The target is an Hpt domain-containing protein from Thiothrix.

Target sequence (residues written without a prefix): MPNNHIAITGHPYDNNDNFPVDEETYTQLLEIMADEFTELVECFRADADQVLPLLQQHIEDADSDAVGVICHKLKSSSKLVGAFEMAEFARLLETYKGNQNQQLARTHLQHLRNEYARVQQWLDAHAVAC

Starting antibody Fv (heavy chain H: and light chain L:, each numbered sequentially): VH: QVQLVQSGAEVKKPGSSVKVSCKASGYNFTSAFTNWVRQAPGQGLEYLGIINIFRDPTNYNEKFKGRVTITADKSTSTAYMELSSLRSEDTAVYYCAREDVSRRGGGGGLDVWGQGTMVTVSS VL: DVVMTQSPLSLPVTLGQPASISCRSSQSAVNKSGIILLYWFQQRPGQSPRRLIYQGSNRASGVPDRFSGSGSGTDFTLKISRVEAEDVGVYYCMQLHNGQRTFGQGTKLEIK

A model of the two together, with the target as the first chain:
């Protein structure tokens, strides 16, 4: 699937095309988790904050197995909170285990880091005062 | 293929406990929620609870829910529901069901169901 | 707590004729983002429930287009435009509200 979040920058009311988190999914998550919602989102952020620096190191060490394990889990947690582009970049980086292409992995990690930054800003702007 | 396969039927005496398992396959267990629902013979559906898969260990503190304990084993992609202090009115088919909101347009709402586990409580 | 009321509870229908099932909730099923958290399930005799409609009006994959859901707020309707023999079973609505999943009582659809 092509990366369409780049093509729609700058439109002030086009909230369907450029958001890093799918609001429909996020607000359903709020209904699903109720009292545990804040903890779930905080766990997601804490896990991502912890593993992104580790991914950089594992790529430099050419440890494609470790990258694969981390990215598999990160893909799943990203999807669950509605961060679908972040999940796609995690999936692309996961393929390092199969292709051993270190330079491509560095590129995918940069995309993943950039997208996570957008996700974090979105989450900050949509924080739920429990 | 996506499926939920549950443990077999159980016959229990009042006052005992039952633990029903639900093994997920064909999808990433941690990318969706697993719910438990029951149905007494000839009756409607009754919701029991949901697993919070982000906690480690995956047990849920059921002190506030009373008799139901809902847990998971991520390494085997298996959800569990344990019901204690069984009574005859707990006789029902127990279902696990997936709730997948992890896709744009995925919709949620218990999209895949296990085959059900009949639990019979009789003296 | 959410109270879900389905009507009718028993629905005999002639093959080929339409059927309509109502579901009313004590709490709005529309969340603050405008998403309708109301779902319809079909349970054929001897089978597990199957999701038919999600978010008020969207058909689940593999559900024939003779099934449609409509409504908003607290009042919802499932319609079958032309009932077929395979449609026999019990139909449930369910609402998700603040962690609570509440089912209606069920509507038993039969061919008369």
């Amino acid at each position: 699937m092509p990366n369409n979040h780049i093509a729609i920058t700058g439109h002030p009311y086009d909230n369907n095309d450029n958001f890093p988190v799918d609001e429909e999914t996020y607000t359903q998550l709020l209904e699903i988790m109720a009292d545990e919602f804040t903890e779930l989102v905080e766990c997601f952020r804490a896990d991502a904050d912890q593993v992104l620096p580790l991914l950089q190191q594992h790529i430099e060490d050419a440890d494609s197995d470790a990258v694969g394990v981390i990215c598999h889990k990160l893909k799943s947690s990203s999807k669950l909170v509605g961060a679908f582009e972040m999940a796609e970049f995690a999936r692309l980086l996961e393929t390092y285990k199969g292709n051993q292409n270190q330079q491509l992995a560095r590129t995918h990690l940069q995309h993943l880091r950039n997208e996570y930054a957008r996700v974090q800003q979105w989450l900050d702007a949509h924080a739920v005062a429990c | 293929q996506v499926q939920l396969v549950q443990s077999g039927a159980e016959v229990k005496k009042p006052g005992s406990s039952v633990k029903v398992s639900c093994k997920a396959s064909g999808y990433n267990f941690t990318s969706a929620f697993t719910n438990w629902v029951r149905q007494a013979p000839g009756q409607g559906l009754e919701y029991l609870g949901i697993i919070n898969i982000f906690r480690d260990p995956t047990n849920y503190n059921e002190k506030f829910k009373g008799r139901v304990t809902i847990t998971a084993d991520k390494s085997t992609s298996t959800a569990y529901m344990e019901l204690s202090s069984l009574r005859s009115e707990d006789t029902a088919v127990y279902y696990c069901a997936r709730e997948d909101v992890s896709r744009r347009g995925g919709g949620g709402g218990l999209d895949v169901w296990g085959q059900g586990t009949m639990v019979t409580v009789s003296s | 707590d959410v109270v879900m009321t389905q009507s009718p509870l028993s629905l005999p229908v002639t093959l080929g004729q339409p059927a309509s099932i109502s579901c009313r909730s004590s709490q709005s099923a529309v969340n603050k983002s405008g998403i309708i958290l109301l779902y319809w399930f079909q349970q054929r005799p001897g089978q597990s429930p199957r999701r038919l409609i999600y978010q008020g009006s969207n058909r689940a994959s593999g559900v024939p287009d003779r099934f449609s859901g409509s409504g908003s707020g607290t009042d919802f309707t499932l319609k079958i435009s032309r009932v077929e023999a395979e449609d026999v079973g019990v139909y449930y609505c369910m609402q998700l509200h603040n962690g609570q999943r509440t089912f209606g009582q069920g509507t038993k659809l039969e061919i008369k």

Every structure and every effect on binding described here is predicted by computation, not measured.

## Trial 1

What happens when H:R55L puts leucine in place of an arginine in CDR-H2?

The variant outperforms the starting design in silico by a wide margin and becomes the baseline. The arginine forms a salt bridge with target E39. Leucine gives that up, but still rests against E39 and also reaches L40 and C43, suggesting that nonpolar contact is worth more here than the charge pair. Elsewhere, H:F33 loses target L40, while the CDR-H3 backbone gains hydrogen bonds to target D22 and T25, which may also contribute.

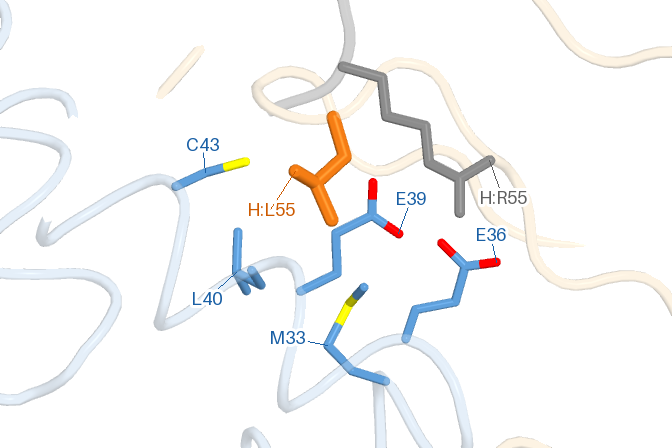
H:R55L beside target E39, L40 and C43, with the old side chain in gray, the new one in orange and target residues in blue. Each close-up shows one of several predicted models, with close polar atoms joined by dashes; the description keeps to bonds found in a majority of the models.

## Trial 2

How do L:L37V in CDR-L1 and L:G99P in CDR-L3 fare together?

They badly underperform the baseline in silico, and the variant cannot be placed reliably on the target. In the baseline, L:L37 lies against target Q28 and E31, and L:G99 makes a backbone-to-backbone hydrogen bond with E31. Valine has less reach than leucine, while proline restricts the backbone and lacks an amide hydrogen. Either change could be responsible.

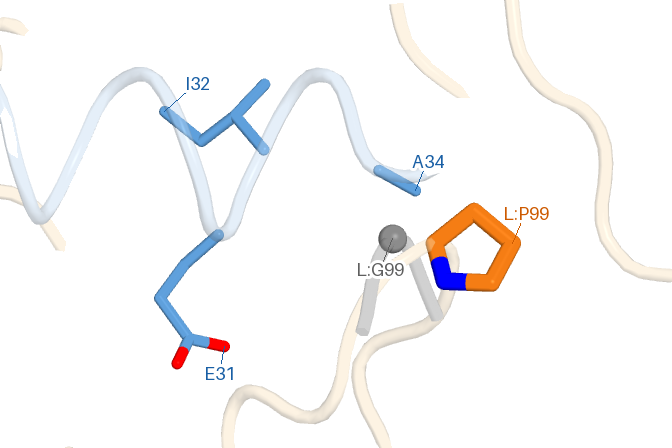
L:G99P with target E31, I32 and A34.

## Trial 3

What does H:N52H do in CDR-H2?

In silico, it underperforms the baseline. The asparagine only grazes target M33 and L40, whereas histidine settles against L80. Although contacts appear elsewhere, CDR-H3 loses backbone hydrogen bonds to target D22 and T25, and H:R104 no longer lies against F84. The larger ring may gain its local contact at the cost of how the neighboring loop sits.

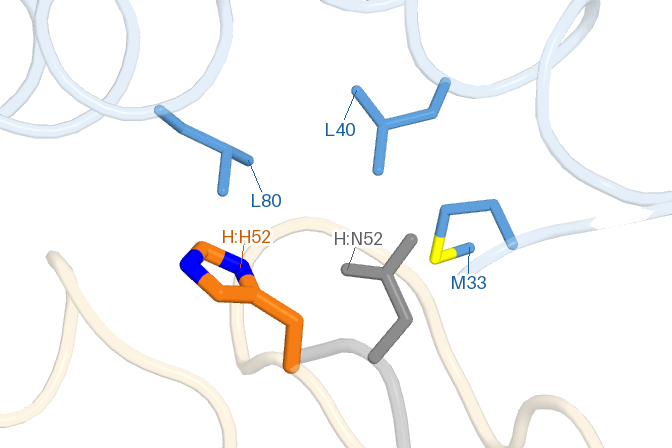
H:N52H among target M33, L40 and L80.

## Trial 4

Does H:I50L, an exchange of isomers in CDR-H2, make a difference?

The variant roughly matches the baseline in silico and is not kept. Both side chains just brush target I32, and a new contact between H:F54 and target K73 brings no clear benefit. With so little contact at this position, moving the branch point probably matters little.

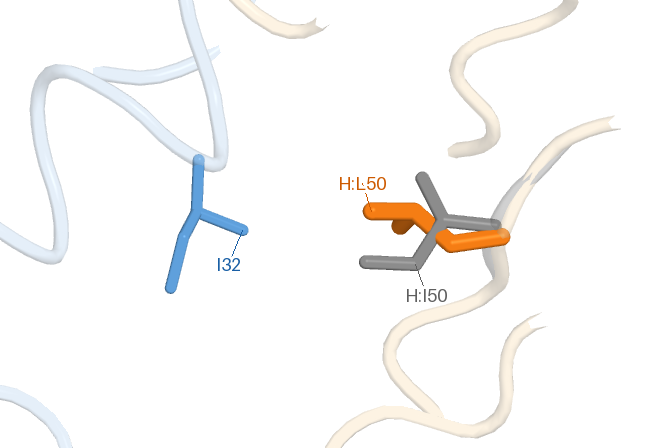
H:I50L next to target I32.

## Trial 5

What comes of pairing H:R104Y in CDR-H3 with L:G99K?

This pair underperforms heavily in silico, leaving no trustworthy model of the complex. The baseline's H:R104 both leans on target F84 and forms a salt bridge with E85. Tyrosine might supply the packing, but not the charge. Lysine, meanwhile, adds a long side chain where L:G99 meets the backbone of target E31. The two effects cannot be separated.

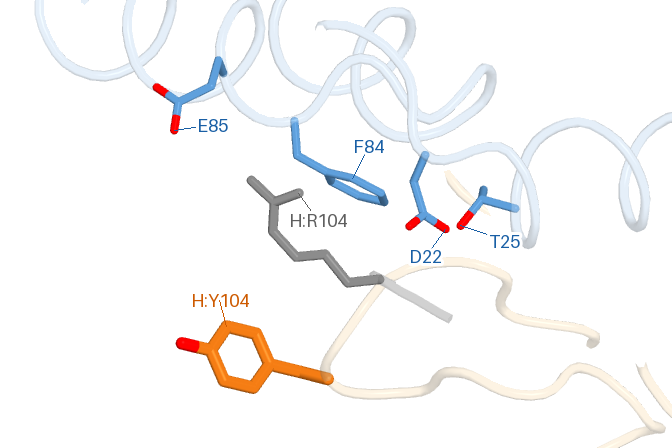
H:R104Y near target F84 and E85, with the variant overlaid on the baseline's pose.

## Trial 6

How does the design respond to H:T58A in CDR-H2 and H:G105L in CDR-H3?

It underperforms the baseline by a large margin in silico, and its position on the target is uncertain. H:T58 has only a glancing contact with target E36 to lose, whereas the H:G105 backbone hydrogen-bonds to D22. Leucine may disturb the shape of this glycine-rich loop, though neither mutation is tested alone.

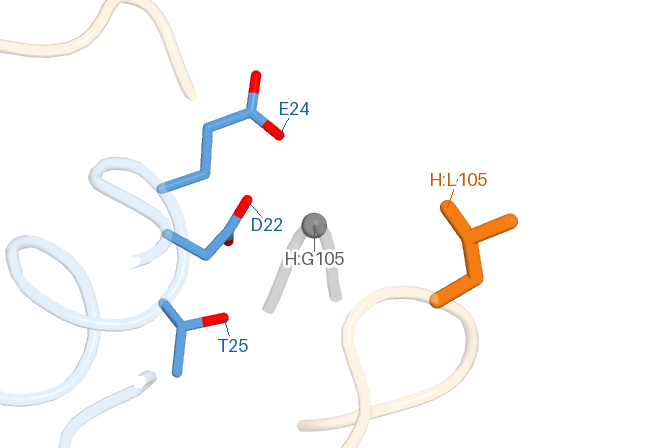
H:G105L near target D22, E24 and T25, with the variant superimposed on the baseline's pose.

## Trial 7

What if H:L55R restores the original arginine while H:R104F replaces another?

The result greatly underperforms in silico, with no dependable binding geometry. The reversion removes the leucine that contacts target L40 and C43, a change that trial 1 already suggests is costly. Phenylalanine cannot maintain the salt bridge from H:R104 to target E85, which may add to the loss.

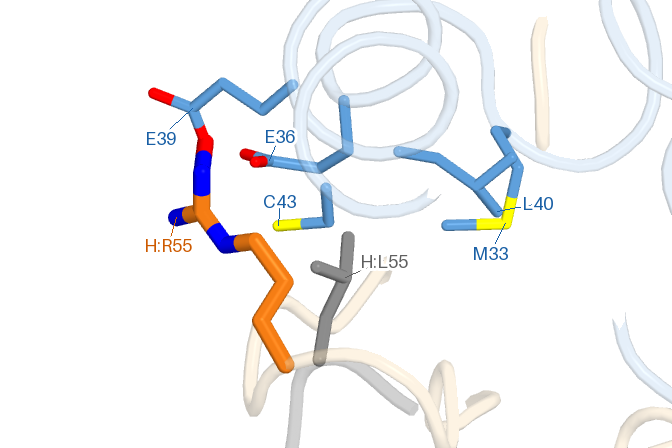
H:L55R with target E39, L40 and C43.

## Trial 8

Where do L:S33L in CDR-L1 and L:L96Y in CDR-L3 leave the design?

It underperforms the baseline severely in silico. L:L33 touches target E23 and T27 but cannot make serine's hydrogen bond to T27. L:Y96 retains the leucine's contact with target I32 and loses the one with E31. Hydrogen bonds from L:N31 to T27 and from H:G106 to T25 also disappear. The bulkier pair may fit this target helix less well, but the share of each mutation is unknown.

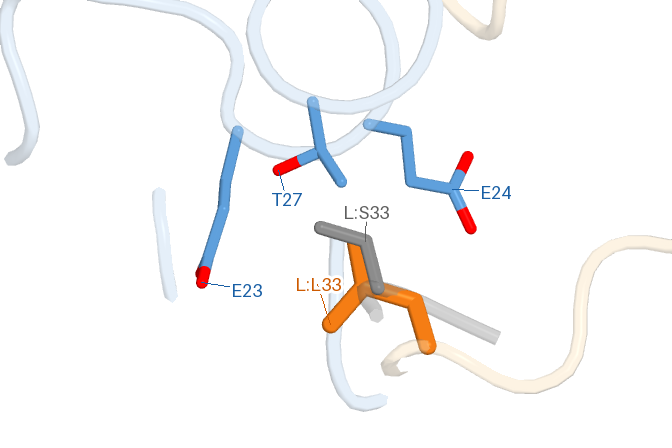
L:S33L alongside target E23, E24 and T27.

## Trial 9

What is the effect of L:S33Y combined with L:G99L?

In silico, the combination underperforms by a long way, and no reliable complex emerges. Both mutations put large side chains where small residues make hydrogen bonds, L:S33 to target T27 and L:G99 to the backbone of E31. Crowding at either site is a plausible cause.

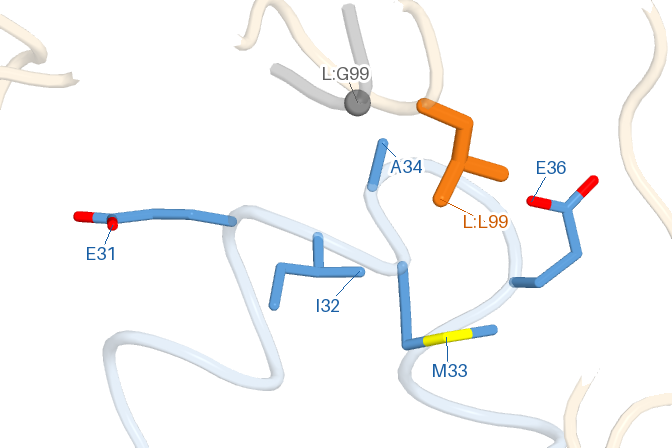
L:G99L beside target E31, I32, M33 and A34.

## Trial 10

How do H:N59K in CDR-H2 and L:Q55Y in CDR-L2 compare with the baseline?

They underperform it sharply in silico. The local contacts do not explain this. Lysine gains a salt bridge with target D35 where asparagine only skims I32, M33 and A34, and tyrosine keeps a hydrogen bond to Q28 while adding packing. The cost may lie in CDR-H3, where H:R103, H:G105 and H:G106 lose their backbone hydrogen bonds to target D22 and T25.

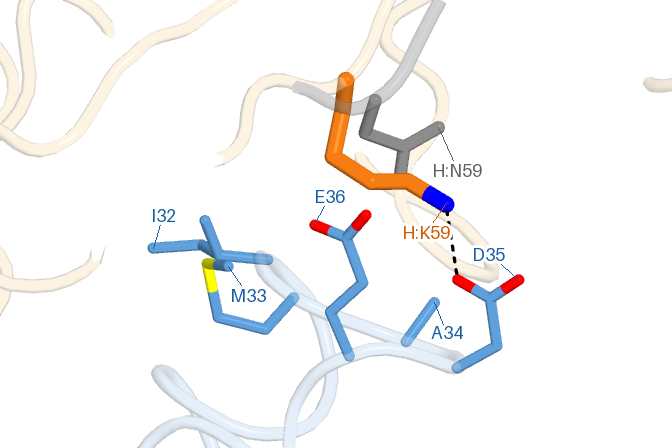
H:N59K with target I32, M33, A34 and D35.

## Trial 11

What follows from introducing two aromatic residues through H:R104W and L:S33Y?

The variant strongly underperforms the baseline in silico and has no well-defined placement on the target. Tryptophan removes the positive charge that pairs with target E85, and tyrosine puts a large ring where serine hydrogen-bonds to T27. Lost polar contacts, added bulk or both could account for the result.

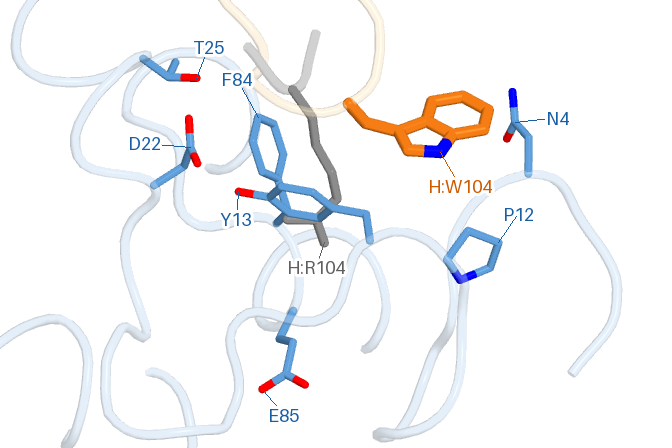
H:R104W amid target residues including Y13, D22, F84 and E85.

## Trial 12

How does L:I35T in CDR-L1 perform alongside L:G99A?

Together they underperform drastically in silico, and the modelled complex is too uncertain to interpret. Threonine offers less nonpolar surface than L:I35, which rests on target E24 and Q28. Alanine adds only a methyl group, but even that may be awkward where the L:G99 backbone bonds to target E31.

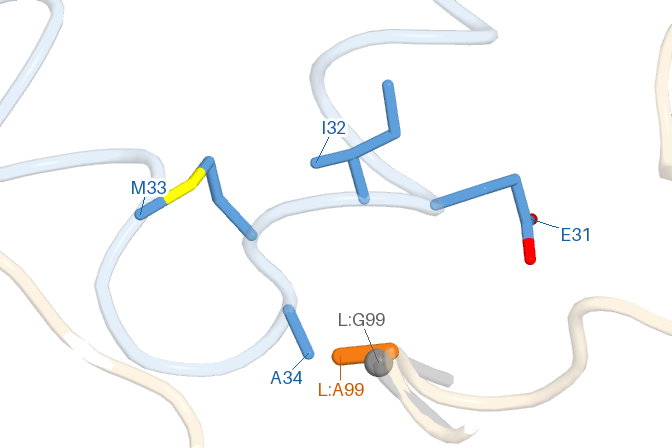
L:G99A near target E31, I32, M33 and A34.

## Trial 13

What happens when H:R103Y and H:R104L replace neighboring arginines in CDR-H3?

The design underperforms by a wide margin in silico, without a credible docked arrangement. H:R103 bonds to target T25 through its backbone, which tyrosine could in principle also do. H:R104 uses its side chain to pair with E85, which leucine cannot. Loss of that salt bridge fits all the H:R104 variants, although each carries a second mutation.

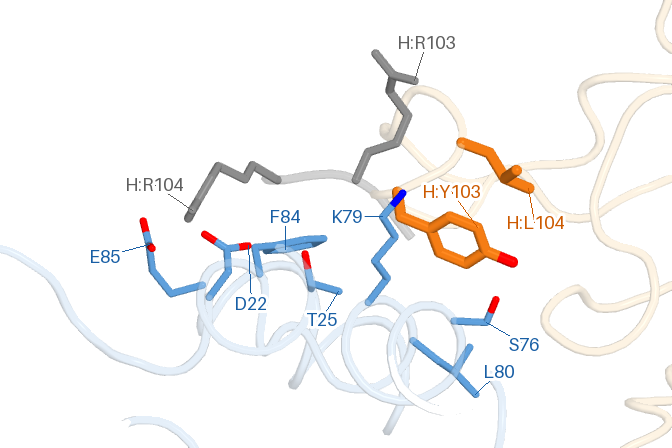
H:R103Y and H:R104L near target T25, K79, F84 and E85, with the variant overlaid on the baseline's pose.

## Trial 14

What do H:P57F in CDR-H2 and L:N31S in CDR-L1 do together?

They outperform the baseline in silico, and both are carried forward. Proline contacts only target E36, while phenylalanine also covers I32 and M33. The serine gives up asparagine's hydrogen bond to target T27 and scarcely reaches T27 or E31.

The binder also shifts on the target: H:F54 gains K73 and S76, and H:L55 gains M33, while H:F33 loses M33 and L80, and H:N28 loses its hydrogen bond to S76. Wider nonpolar coverage by CDR-H2 is a plausible reason for the gain, but neither mutation can be credited alone.

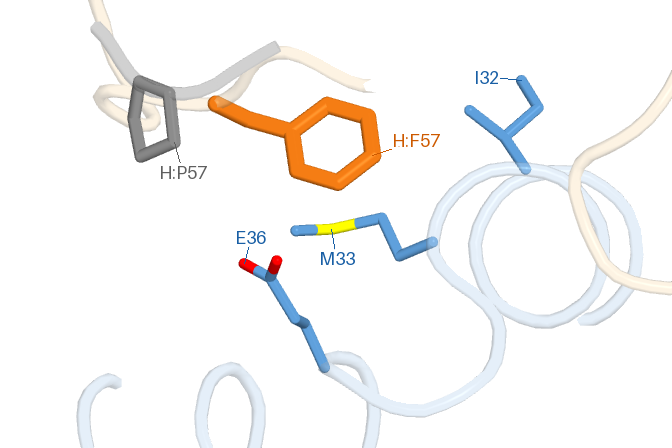
H:P57F with target I32, M33 and E36, with the previous binder overlaid on the new pose.

## Trial 15

How does this baseline respond to H:F54Y in CDR-H2 together with L:G99A?

The variant greatly underperforms it in silico. Tyrosine keeps phenylalanine's contacts with target K73, S76, S77 and L80 and adds a hydrogen bond to S77. Alanine preserves the backbone bond to target E31, and only the contact between H:V101 and I32 is lost. These changes do not explain so large a drop. Backbone strain at L:A99 would fit the other replacements of this glycine, though burying the tyrosine hydroxyl could also carry a cost.

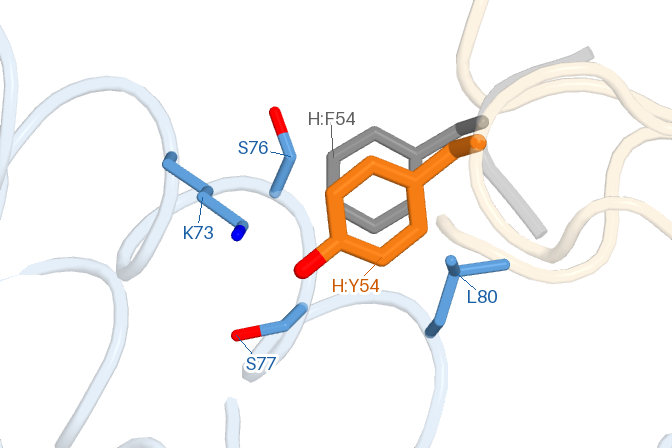
H:F54Y against target K73, S76, S77 and L80.

## Trial 16

What results when H:S31L in CDR-H1 and L:S33L turn two serines into leucines?

In silico the pair outperforms the baseline, and both mutations are kept. H:L31 sits against target S76 and L80, which the serine hardly reaches. L:L33 retains contact with target E23 but loses the hydrogen bond to T27. L:I35 gains E23, while H:V101 loses I32 and H:S102 loses K79 and L80.

The added nonpolar surface may outweigh these losses. Since L:S33L also appears in trial 8, the drop there probably reflects L:L96Y or the different baseline.

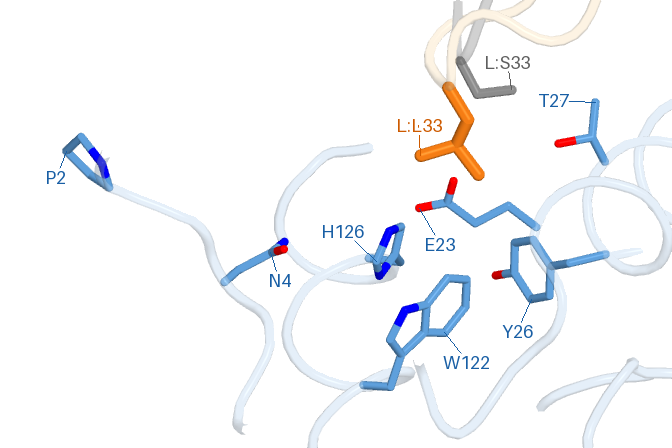
L:S33L among target residues including E23, Y26, T27 and W122.

## Trial 17

Does L:I35M change the picture in CDR-L1?

It comes out about level with the baseline in silico and is not adopted. Methionine keeps isoleucine's contacts with target E24 and T27 but not E23. Among other changes, H:G107 gains a backbone hydrogen bond to target E24 and L:N98 loses its own to E31. The gains and losses appear to cancel.

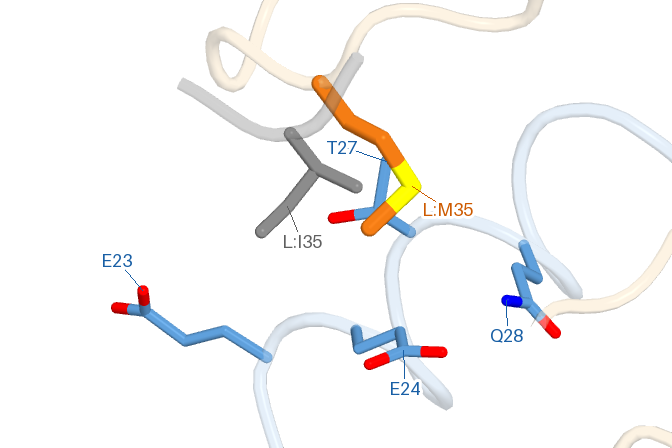
L:I35M beside target E23, E24, T27 and Q28.

## The resulting design

Which design ranks highest overall?

The variant from trial 16 does, carrying H:S31L, H:R55L, H:P57F, L:N31S and L:S33L. It far outperforms the starting design in silico, and its interface is predicted with confidence.

Its sequence is: VH: QVQLVQSGAEVKKPGSSVKVSCKASGYNFTLAFTNWVRQAPGQGLEYLGIINIFLDFTNYNEKFKGRVTITADKSTSTAYMELSSLRSEDTAVYYCAREDVSRRGGGGGLDVWGQGTMVTVSS VL: DVVMTQSPLSLPVTLGQPASISCRSSQSAVSKLGIILLYWFQQRPGQSPRRLIYQGSNRASGVPDRFSGSGSGTDFTLKISRVEAEDVGVYYCMQLHNGQRTFGQGTKLEIK

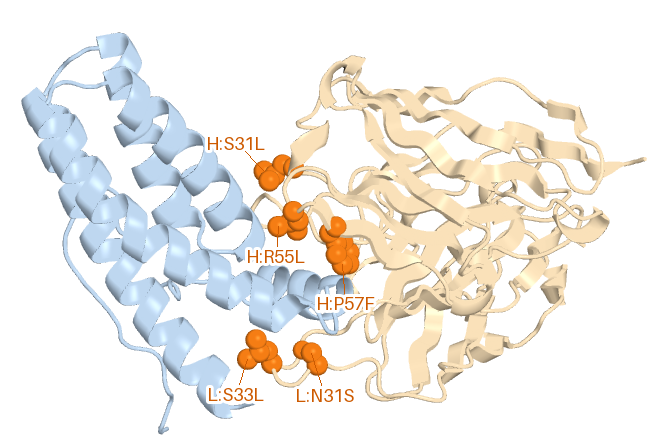
The whole final complex, with the target in pale blue, the binder in pale orange and side chains that differ from the start as orange spheres.

What does this target want from a binder?

The predictions favor nonpolar heavy-chain side chains over the helical surface around target I32, M33, L40 and L80. Leucine at H:55 has the clearest support, since it is tested alone. H:F57 and H:L31 extend the coverage alongside H:F33 and H:F54, though each arrives with a second mutation.

Around this patch, the predictions favor keeping particular polar contacts. Arginine at H:104 pairs with target E85 while lying against F84, the backbones of H:G107 and H:G108 bond to Q28, and those of L:N98 and L:G99 bond to E31. Aliphatic side chains at L:33, L:35, L:37 and L:96 line the target helix from E23 to I32, with methionine about as good as isoleucine at L:35.

The predictions argue against replacing L:G99, even with alanine, or exchanging H:R104 for an uncharged residue. Every such variant underperforms greatly in silico, although always with another mutation present. They also disfavor histidine at H:52 and the pairing of H:N59K with L:Q55Y, where new local contacts coincide with lost CDR-H3 hydrogen bonds. A promising contact is best judged by what happens to the rest of the modelled interface.